The target is a response regulator receiver protein from Caballeronia.

Target sequence: MLKVFLVEDSSPLRQRIIAMVESIEGVELGGVAEESQAALDGIKATHAEAVIVDLRLTGDSGLEVIAGIQRERLPVVTIVLTNYSDAAFRNACRSAGADFFFDKTTEYELARATIERLARARLTNANAI

Starting binder: MSEEEREDAFVVIAMIVKALMTGFAPEQEPELGGVSLEELREQIYEELEKMSLEEIREYARSVSEMSPEEKRKVLREFARRAREKRQ

Co-folded model of the target and the binder:
């Protein structure tokens, strides 16, 4: 099972993303956090293999989660899912170490497809020579 | 390569990059010769994108079997090639 951690502080959106994650075969939700320090602590404690990060968090920034993952060398595939998707935000996330970046409104299904592909790729590597 | 195969490849490459760049303690980090982490990631992506999906998957399996020392050696070679592109 691909263990996914979610960083999202909006309750309705959090529930929507949880439902999407739980609908994908071979994926499990490892945990949820609403701010950067709890996210980093939770990713480490759960041994999450991927993280979904919204850039806008109440009183905090998802960019700090991305930067913290890189700074601490956490082996976590980082998927940004956010409404803040202009080129400046995309470039900042890429420079900080994000692996994928998706607009929450226009690219939601691409984000889902990427997570599904990660789960399949993980399963292939775990079970095949 | 089809669009689906390329999308599969990008996902596997992301997994390879994370496996190579994060498998050791901070005091065990390889010397990168002034290459930033961003430059290192870009170099790995550039080289692996030239491979077929089957070759990328085979490399992923190889990386999954590497010791931290083997990973550090591989990272040093990627960093060296990134430096060579600076001239």
């Amino acid at each position: 099972m691909l263990k996914v951690f979610l960083v999202e502080d909006s309750s309705p959106l959090r529930q929507r993303i949880i439902a999407m994650v739980e609908s994908i075969e071979g994926v499990e939700l490892g945990g949820v956090a609403e701010e950067s320090q709890a996210a980093l602590d939770g990713i480490k404690a759960t041994h999450a293999e991927a993280v979904i990060v919204d850039l806008r968090l109440t009183g905090d920034s998802g960019l700090e989660v991305i930067a913290g993952i890189q700074r601490e060398r956490l082996p976590v595939v980082t998927i940004v899912l956010t409404n803040y998707s202009d080129a400046a935000f995309r470039n900042a996330c890429r420079s900080a170490g994000a692996d994928f970046f998706f607009d929450k409104t226009t690219e939601y299904e691409l984000a889902r497809a990427t997570i599904e592909r990660l789960a399949r790729a993980r399963l292939t590597n775990a079970n095949a020579i | 390569m089809s669009e689906e195969e390329r999308e599969d490849a990008f996902v596997v490459i992301a997994m390879i990059v994370k496996a190579l760049m994060t498998g050791f303690a901070p005091e065990q980090e390889p010397e990168l010769g002034g290459v930033s982490l961003e430059e290192l990631r870009e170099q790995i992506y550039e080289e692996l994108e030239k491979m077929s999906l089957e070759e990328i998957r085979e490399y992923a399996r190889s990386v999954s079997e590497m010791s931290p020392e083997e990973k550090r050696k591989v990272l040093r070679e990627f960093a060296r090639r990134a430096r060579e592109k600076r001239q």

All structures and changes in binding described here are computed predictions, not measurements.

## K18M and M21W

Mutating the starting binder with K18M and M21W gives a large predicted loss, so the start remains the baseline. On helix 1, K18 forms a salt bridge with target D99, hydrogen-bonds to the backbone of target V76 and lies against V76 and V77, whereas M21 only grazes target R73. The mutant cannot be placed reliably on the target. Losing the lysine is the likelier cause, though the bulky tryptophan may contribute.

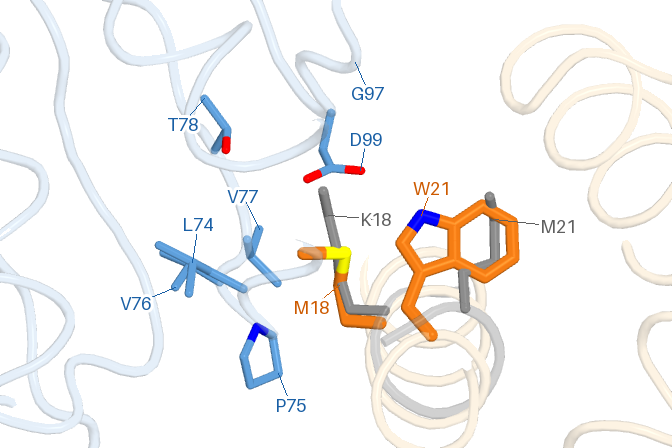
K18M and M21W laid onto the baseline pose, with old side chains gray, new ones orange and target residues, including V76, V77 and D99, blue. These views use one predicted model apiece and draw its polar contacts as dashes; only those that persist from model to model count as bonds in the text.

## E42D and E65K

With E42D and E65K, predicted affinity rises, and both mutations enter the baseline. The shorter acid at position 42, on helix 3, keeps the salt bridge to target R94, while position 65 on helix 4 makes no lasting contact as either residue. Binder V11 loses its contact with target F100, and binder R41 its hydrogen bond to the backbone of target S95. These contacts do not explain the gain, and neither mutation can be credited alone.

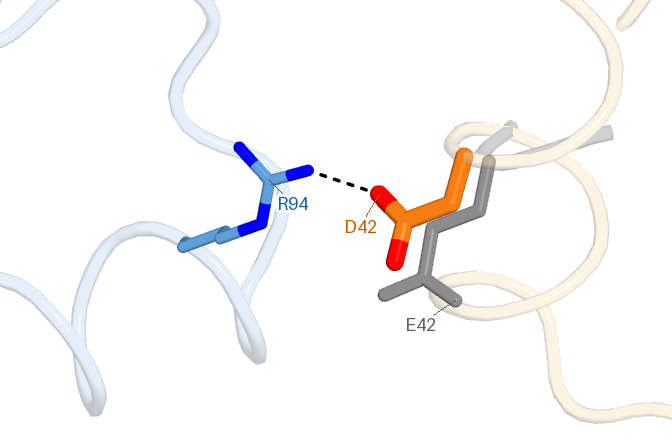
E42D beside target R94.

## L37K and R41P

The L37K and R41P mutant is far less likely to bind, by the model, and is set aside. In the baseline, L37 rests against target Q70, and R41 hydrogen-bonds to target Q70 and the R94 backbone while lying over G97. Neither replacement holds on to the target. Proline cannot donate those hydrogen bonds and may also distort helix 3, although its effect cannot be separated from the lysine's.

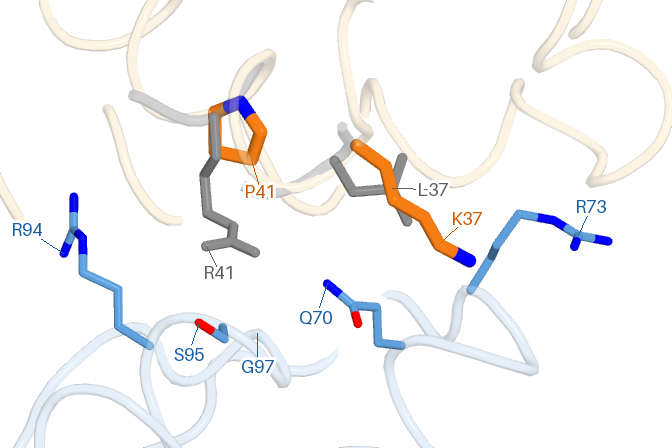
R41P and L37K with target Q70, R73, R94, S95 and G97.

## T22S

T22S makes a better predicted binder and is carried forward. The threonine on helix 1 sits against the target loop of R73, L74 and P75, whereas serine only brushes R73 and P75. Along the same helix, binder V11, A14 and K18 gain contacts with target F100, D99 and P75, respectively. Removing a methyl group may let the helix settle more closely.

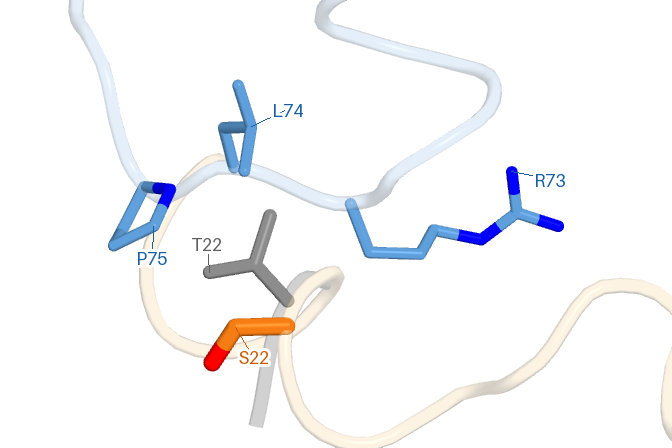
T22S against target R73, L74 and P75.

## L37F and R61T

Predicted affinity falls with L37F and R61T, and the baseline stands. L37 touches target Q70 and R73, but phenylalanine keeps only Q70. Nearby, binder R41 loses its hydrogen bond to Q70 and comes close to the like charge of target R94. Position 61 on helix 4 skims target N125 either way, so crowding by the ring is a plausible but unproven cause.

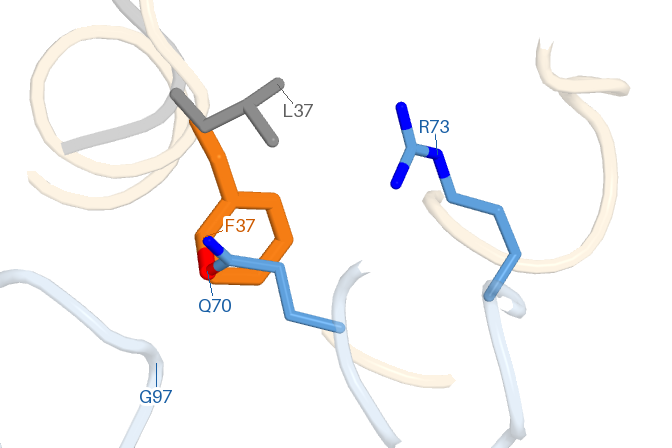
L37F near target Q70, R73 and G97.

## E29Y

E29Y is a poorer predicted binder and is not kept. The glutamate on helix 2 forms a salt bridge with target R73, while tyrosine makes only glancing contact with target Q70. The backbone hydrogen bond from binder F24 to R73 also disappears. Binder A25 picks up contact with that arginine, apparently too little to compensate.

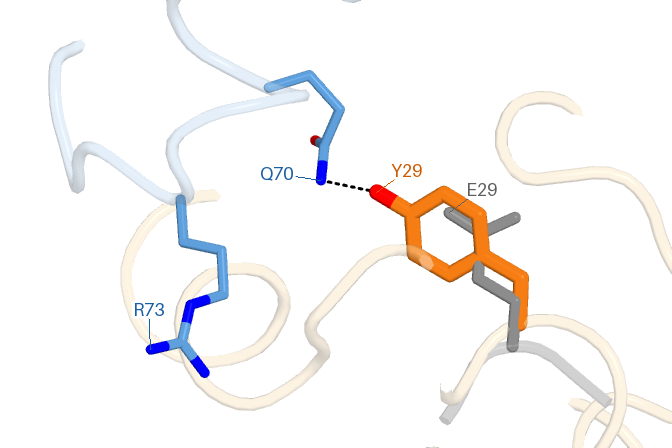
E29Y with target Q70 and R73.

## P26N

P26N leaves predicted affinity about the same, so proline stays. Its ring, on helix 2, leans on target R73, and asparagine gives up that contact. The arginine also loses its salt bridge to binder E29, but now meets binder A25 and hydrogen-bonds to the backbone of binder E27 and Q28. One way of holding R73 seems to substitute for another.

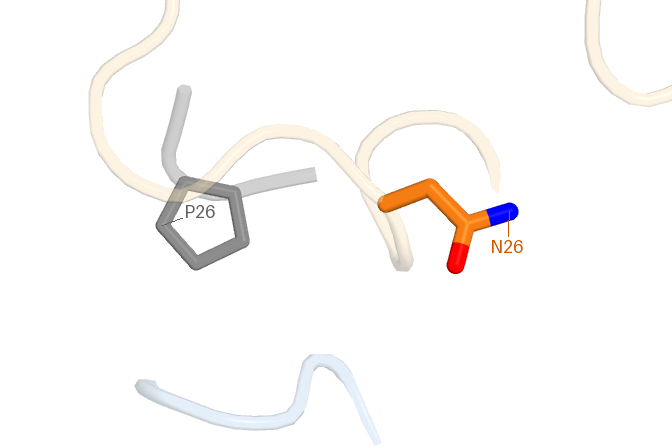
P26N, with the old binder laid onto the new pose and no target residue close enough to draw.

## M21Q

By the model, M21Q is about as likely to bind as the baseline, which is retained. Both side chains only just reach target R73. Binder R41 loses its hydrogen bond to target Q70 and approaches target R94 without evident cost, so that shift alone is unlikely to explain the L37F and R61T result. Tolerance at position 21 also points toward K18M in the first mutant, though glutamine is much smaller than tryptophan.

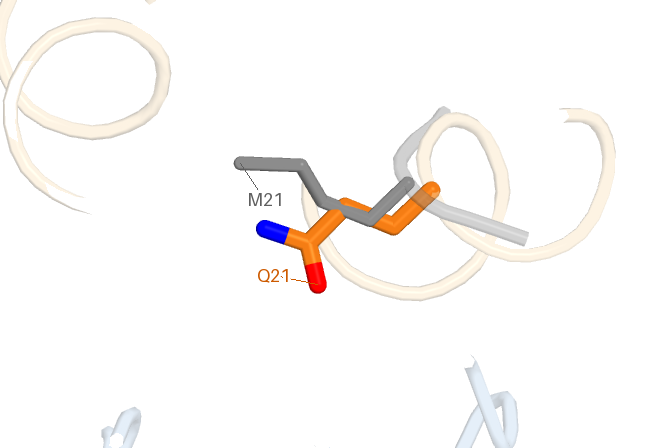
M21Q, with no target residue near enough to be shown.

## M15L and L37E

Together, M15L and L37E cause a large predicted loss, and neither is kept. M15 on helix 1 spans target L118 and A121, whereas the shorter, branched leucine reaches only L118. E37 gains a hydrogen bond to target Q70 and a salt bridge to R73, but binder E29 loses its own bridge to R73, and binder K18 its hydrogen bond to target T78. Poorer hydrophobic fit and competition for the arginine could both contribute.

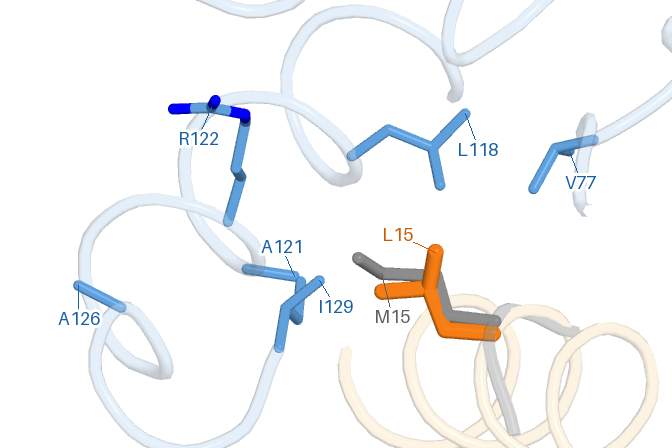
M15L among target residues including V77, L118, A121 and R122.

## E29I

E29I lowers predicted affinity, so glutamate stays. The salt bridge to target R73 gives way to a faint contact, with no other changes at the interface. Two uncharged replacements have now fared worse here, which suggests that the negative charge is what counts.

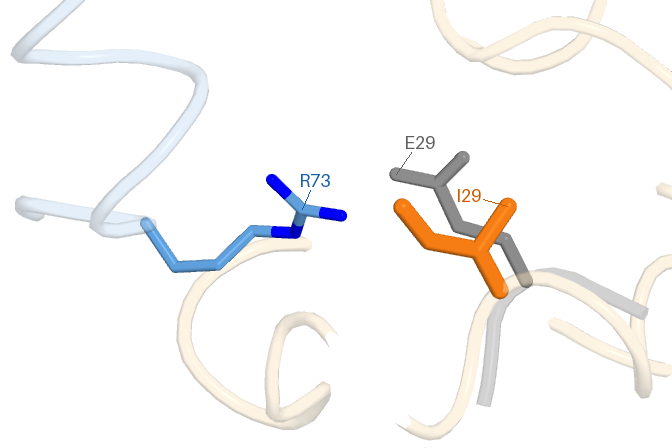
E29I next to target R73.

## A14E

A14E is a far poorer predicted binder and is discarded. The alanine on helix 1 fits against target V77, D99 and F100, and with glutamate the model finds no dependable arrangement of the complex. There is probably too little room for the longer side chain, which would also bring its charge close to that of D99.

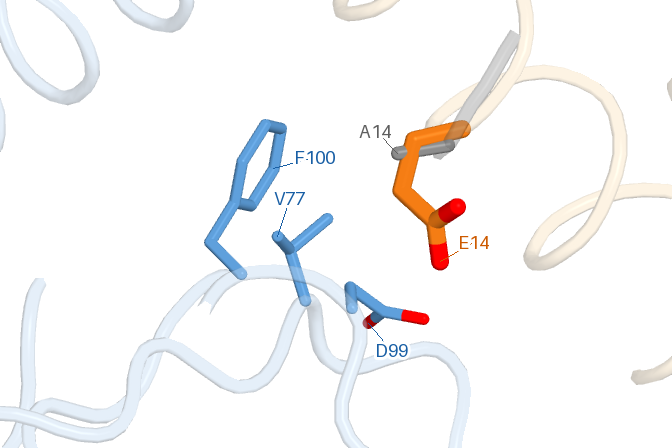
A14E with target V77, D99 and F100.

## D8Y

There is little predicted change with D8Y, and it is not adopted. The aspartate on helix 1 forms salt bridges with target R117 and R120. Tyrosine instead lies along both arginines and target A121, while binder E4 takes up a bridge to R120. The added surface contact and the new ion pair appear to offset what is lost.

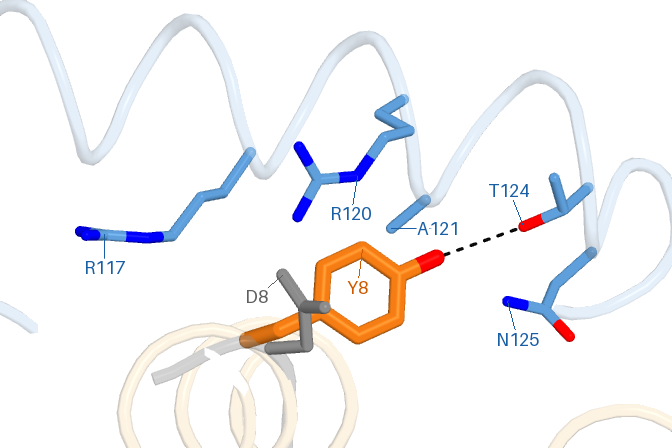
D8Y alongside target residues including R117, R120 and A121.

## V12Q

Predicted affinity holds about level with V12Q, leaving the baseline unchanged. The valine on helix 1 scarcely reaches target A121 and N125, whereas glutamine rests on A121 and hydrogen-bonds to N125. A bond like this may do little more than replace those that both amides would make with water.

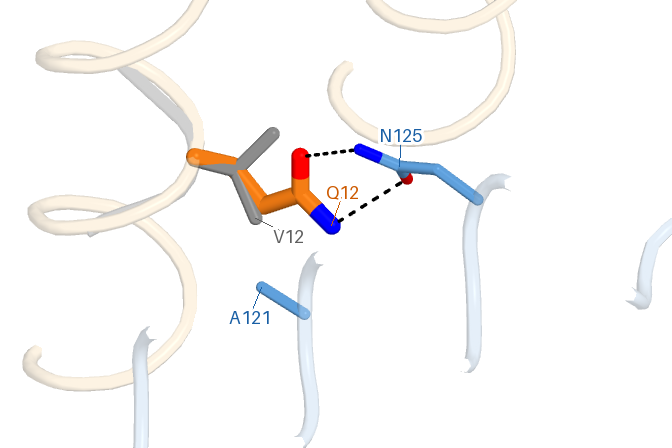
V12Q with target A121 and N125.

## P26E and S64V

Combining P26E with S64V yields neither a clear predicted gain nor a loss, and the pair is left out. Glutamate loosens the contact that proline makes with target R73, while valine on helix 4 firms up serine's marginal contact with target A128 and I129. The two effects may cancel, or both may be small.

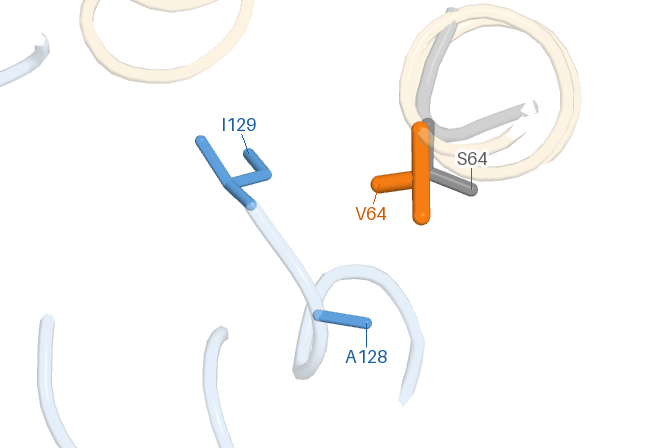
S64V beside target A128 and I129.

## V11K

With V11K, predicted affinity falls steeply, and valine is retained. V11 on helix 1 nestles among target F100, R117 and L118, and the lysine mutant has no trustworthy placement. The likely problem is a long, charged side chain forced into a largely hydrophobic site beside an arginine.

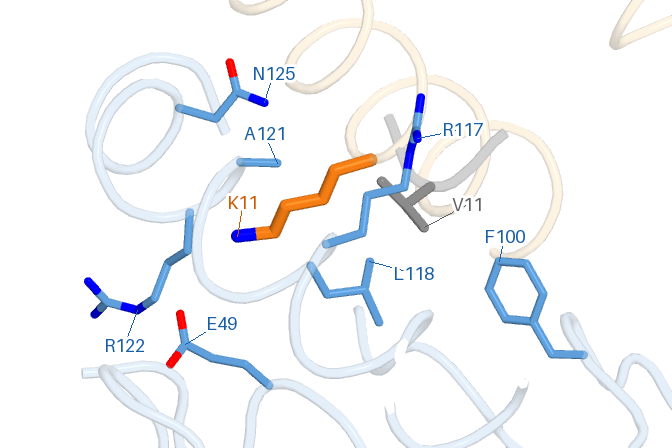
V11K among target residues including F100, R117 and L118.

## A14T

The model rates A14T less likely to bind, so alanine stays. Threonine touches the same target residues, V77, D99 and F100, and binder F10 gains contact with F100. However, binder K18 loses its hydrogen bond to target T78, and binder E38 its hold on target S95. Even modest extra bulk here seems to shift the binder, though at less cost than glutamate.

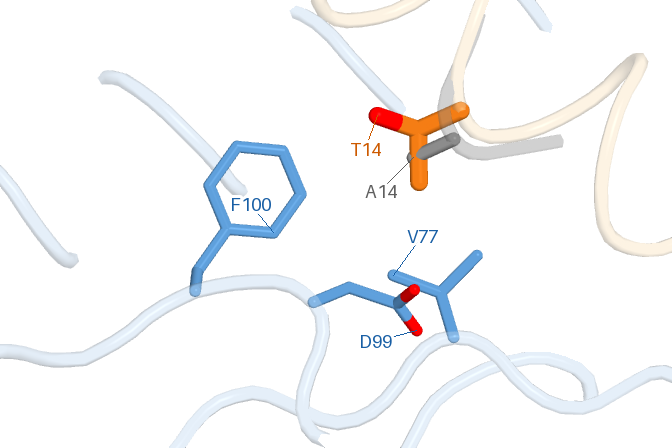
A14T against target V77, D99 and F100.

## E7D and D42Q

The E7D and D42Q mutant is a comparable predicted binder and does not replace the baseline. On helix 1, aspartate keeps the contact that E7 makes with target R117 and adds a salt bridge. At position 42, glutamine loses the bridge to target R94. One ion pair may pay for the other, or neither may matter much.

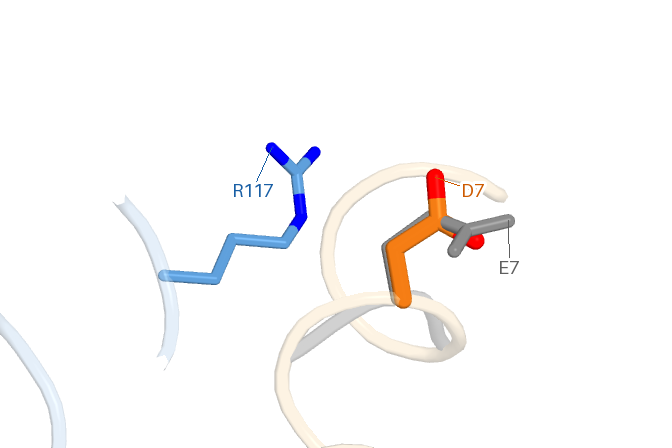
E7D next to target R117.

## F24L

F24L brings a predicted gain and joins the baseline. The residue lies in the loop between helices 1 and 2, and its backbone hydrogen-bonds to target R73 both before and after. The contacts offer no explanation, though leucine may suit the loop's conformation better.

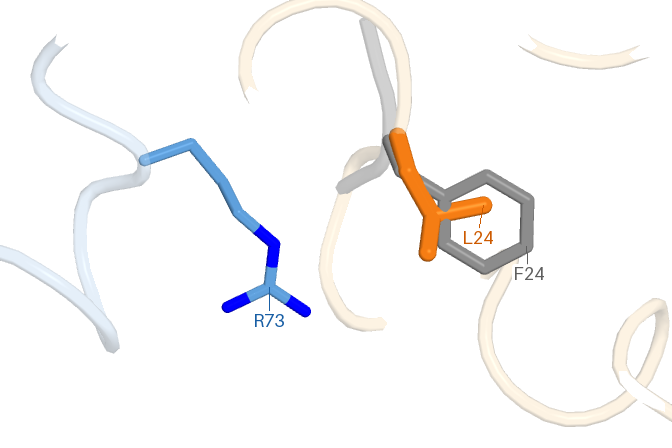
F24L near target R73.

## The final design and what the predictions favor

The best design of the series carries T22S, F24L, E42D and E65K. It is a far better predicted binder than the start, and its interface is modelled with confidence.

Final binder: MSEEEREDAFVVIAMIVKALMSGLAPEQEPELGGVSLEELRDQIYEELEKMSLEEIREYARSVSKMSPEEKRKVLREFARRAREKRQ

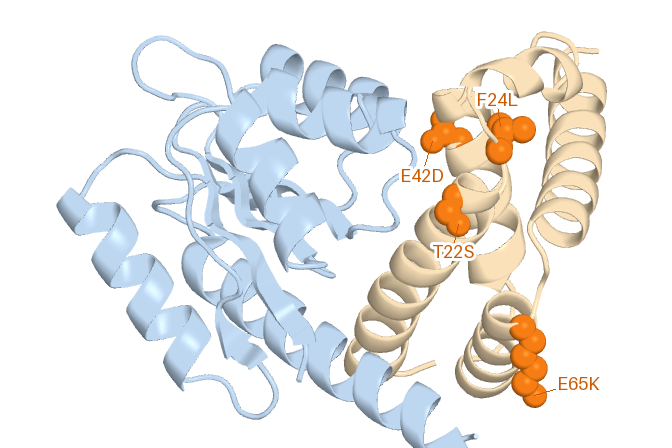
The whole final complex, with the target pale blue, the binder pale orange and side chains that differ from the start as orange spheres.

The predictions favor a closely fitted helix 1. That means a compact hydrophobic residue at position 11 against target F100 and L118, alanine at 14 against target D99 and F100, and serine rather than threonine at 22. Lysine at 18 appears central, pairing with target D99 and hydrogen-bonding to T78 and the backbone of V76 and G97. Its support comes from a double mutant, as does that for methionine at 15, leucine at 37 and arginine at 41, which bonds to target Q70 and the backbone of R94 and S95.

Around target R73, the model prefers glutamate at binder position 29 and leucine over phenylalanine at 24. Binder positions 7, 8, 12, 21, 26, 42 and 64 tolerate the replacements tried, and extra contacts there bring no clear predicted gain. The predictions argue against putting charge at 11 or bulk at 14, against removing the acid at 29, and probably against giving up the hydrogen-bonding side chains of K18 and R41.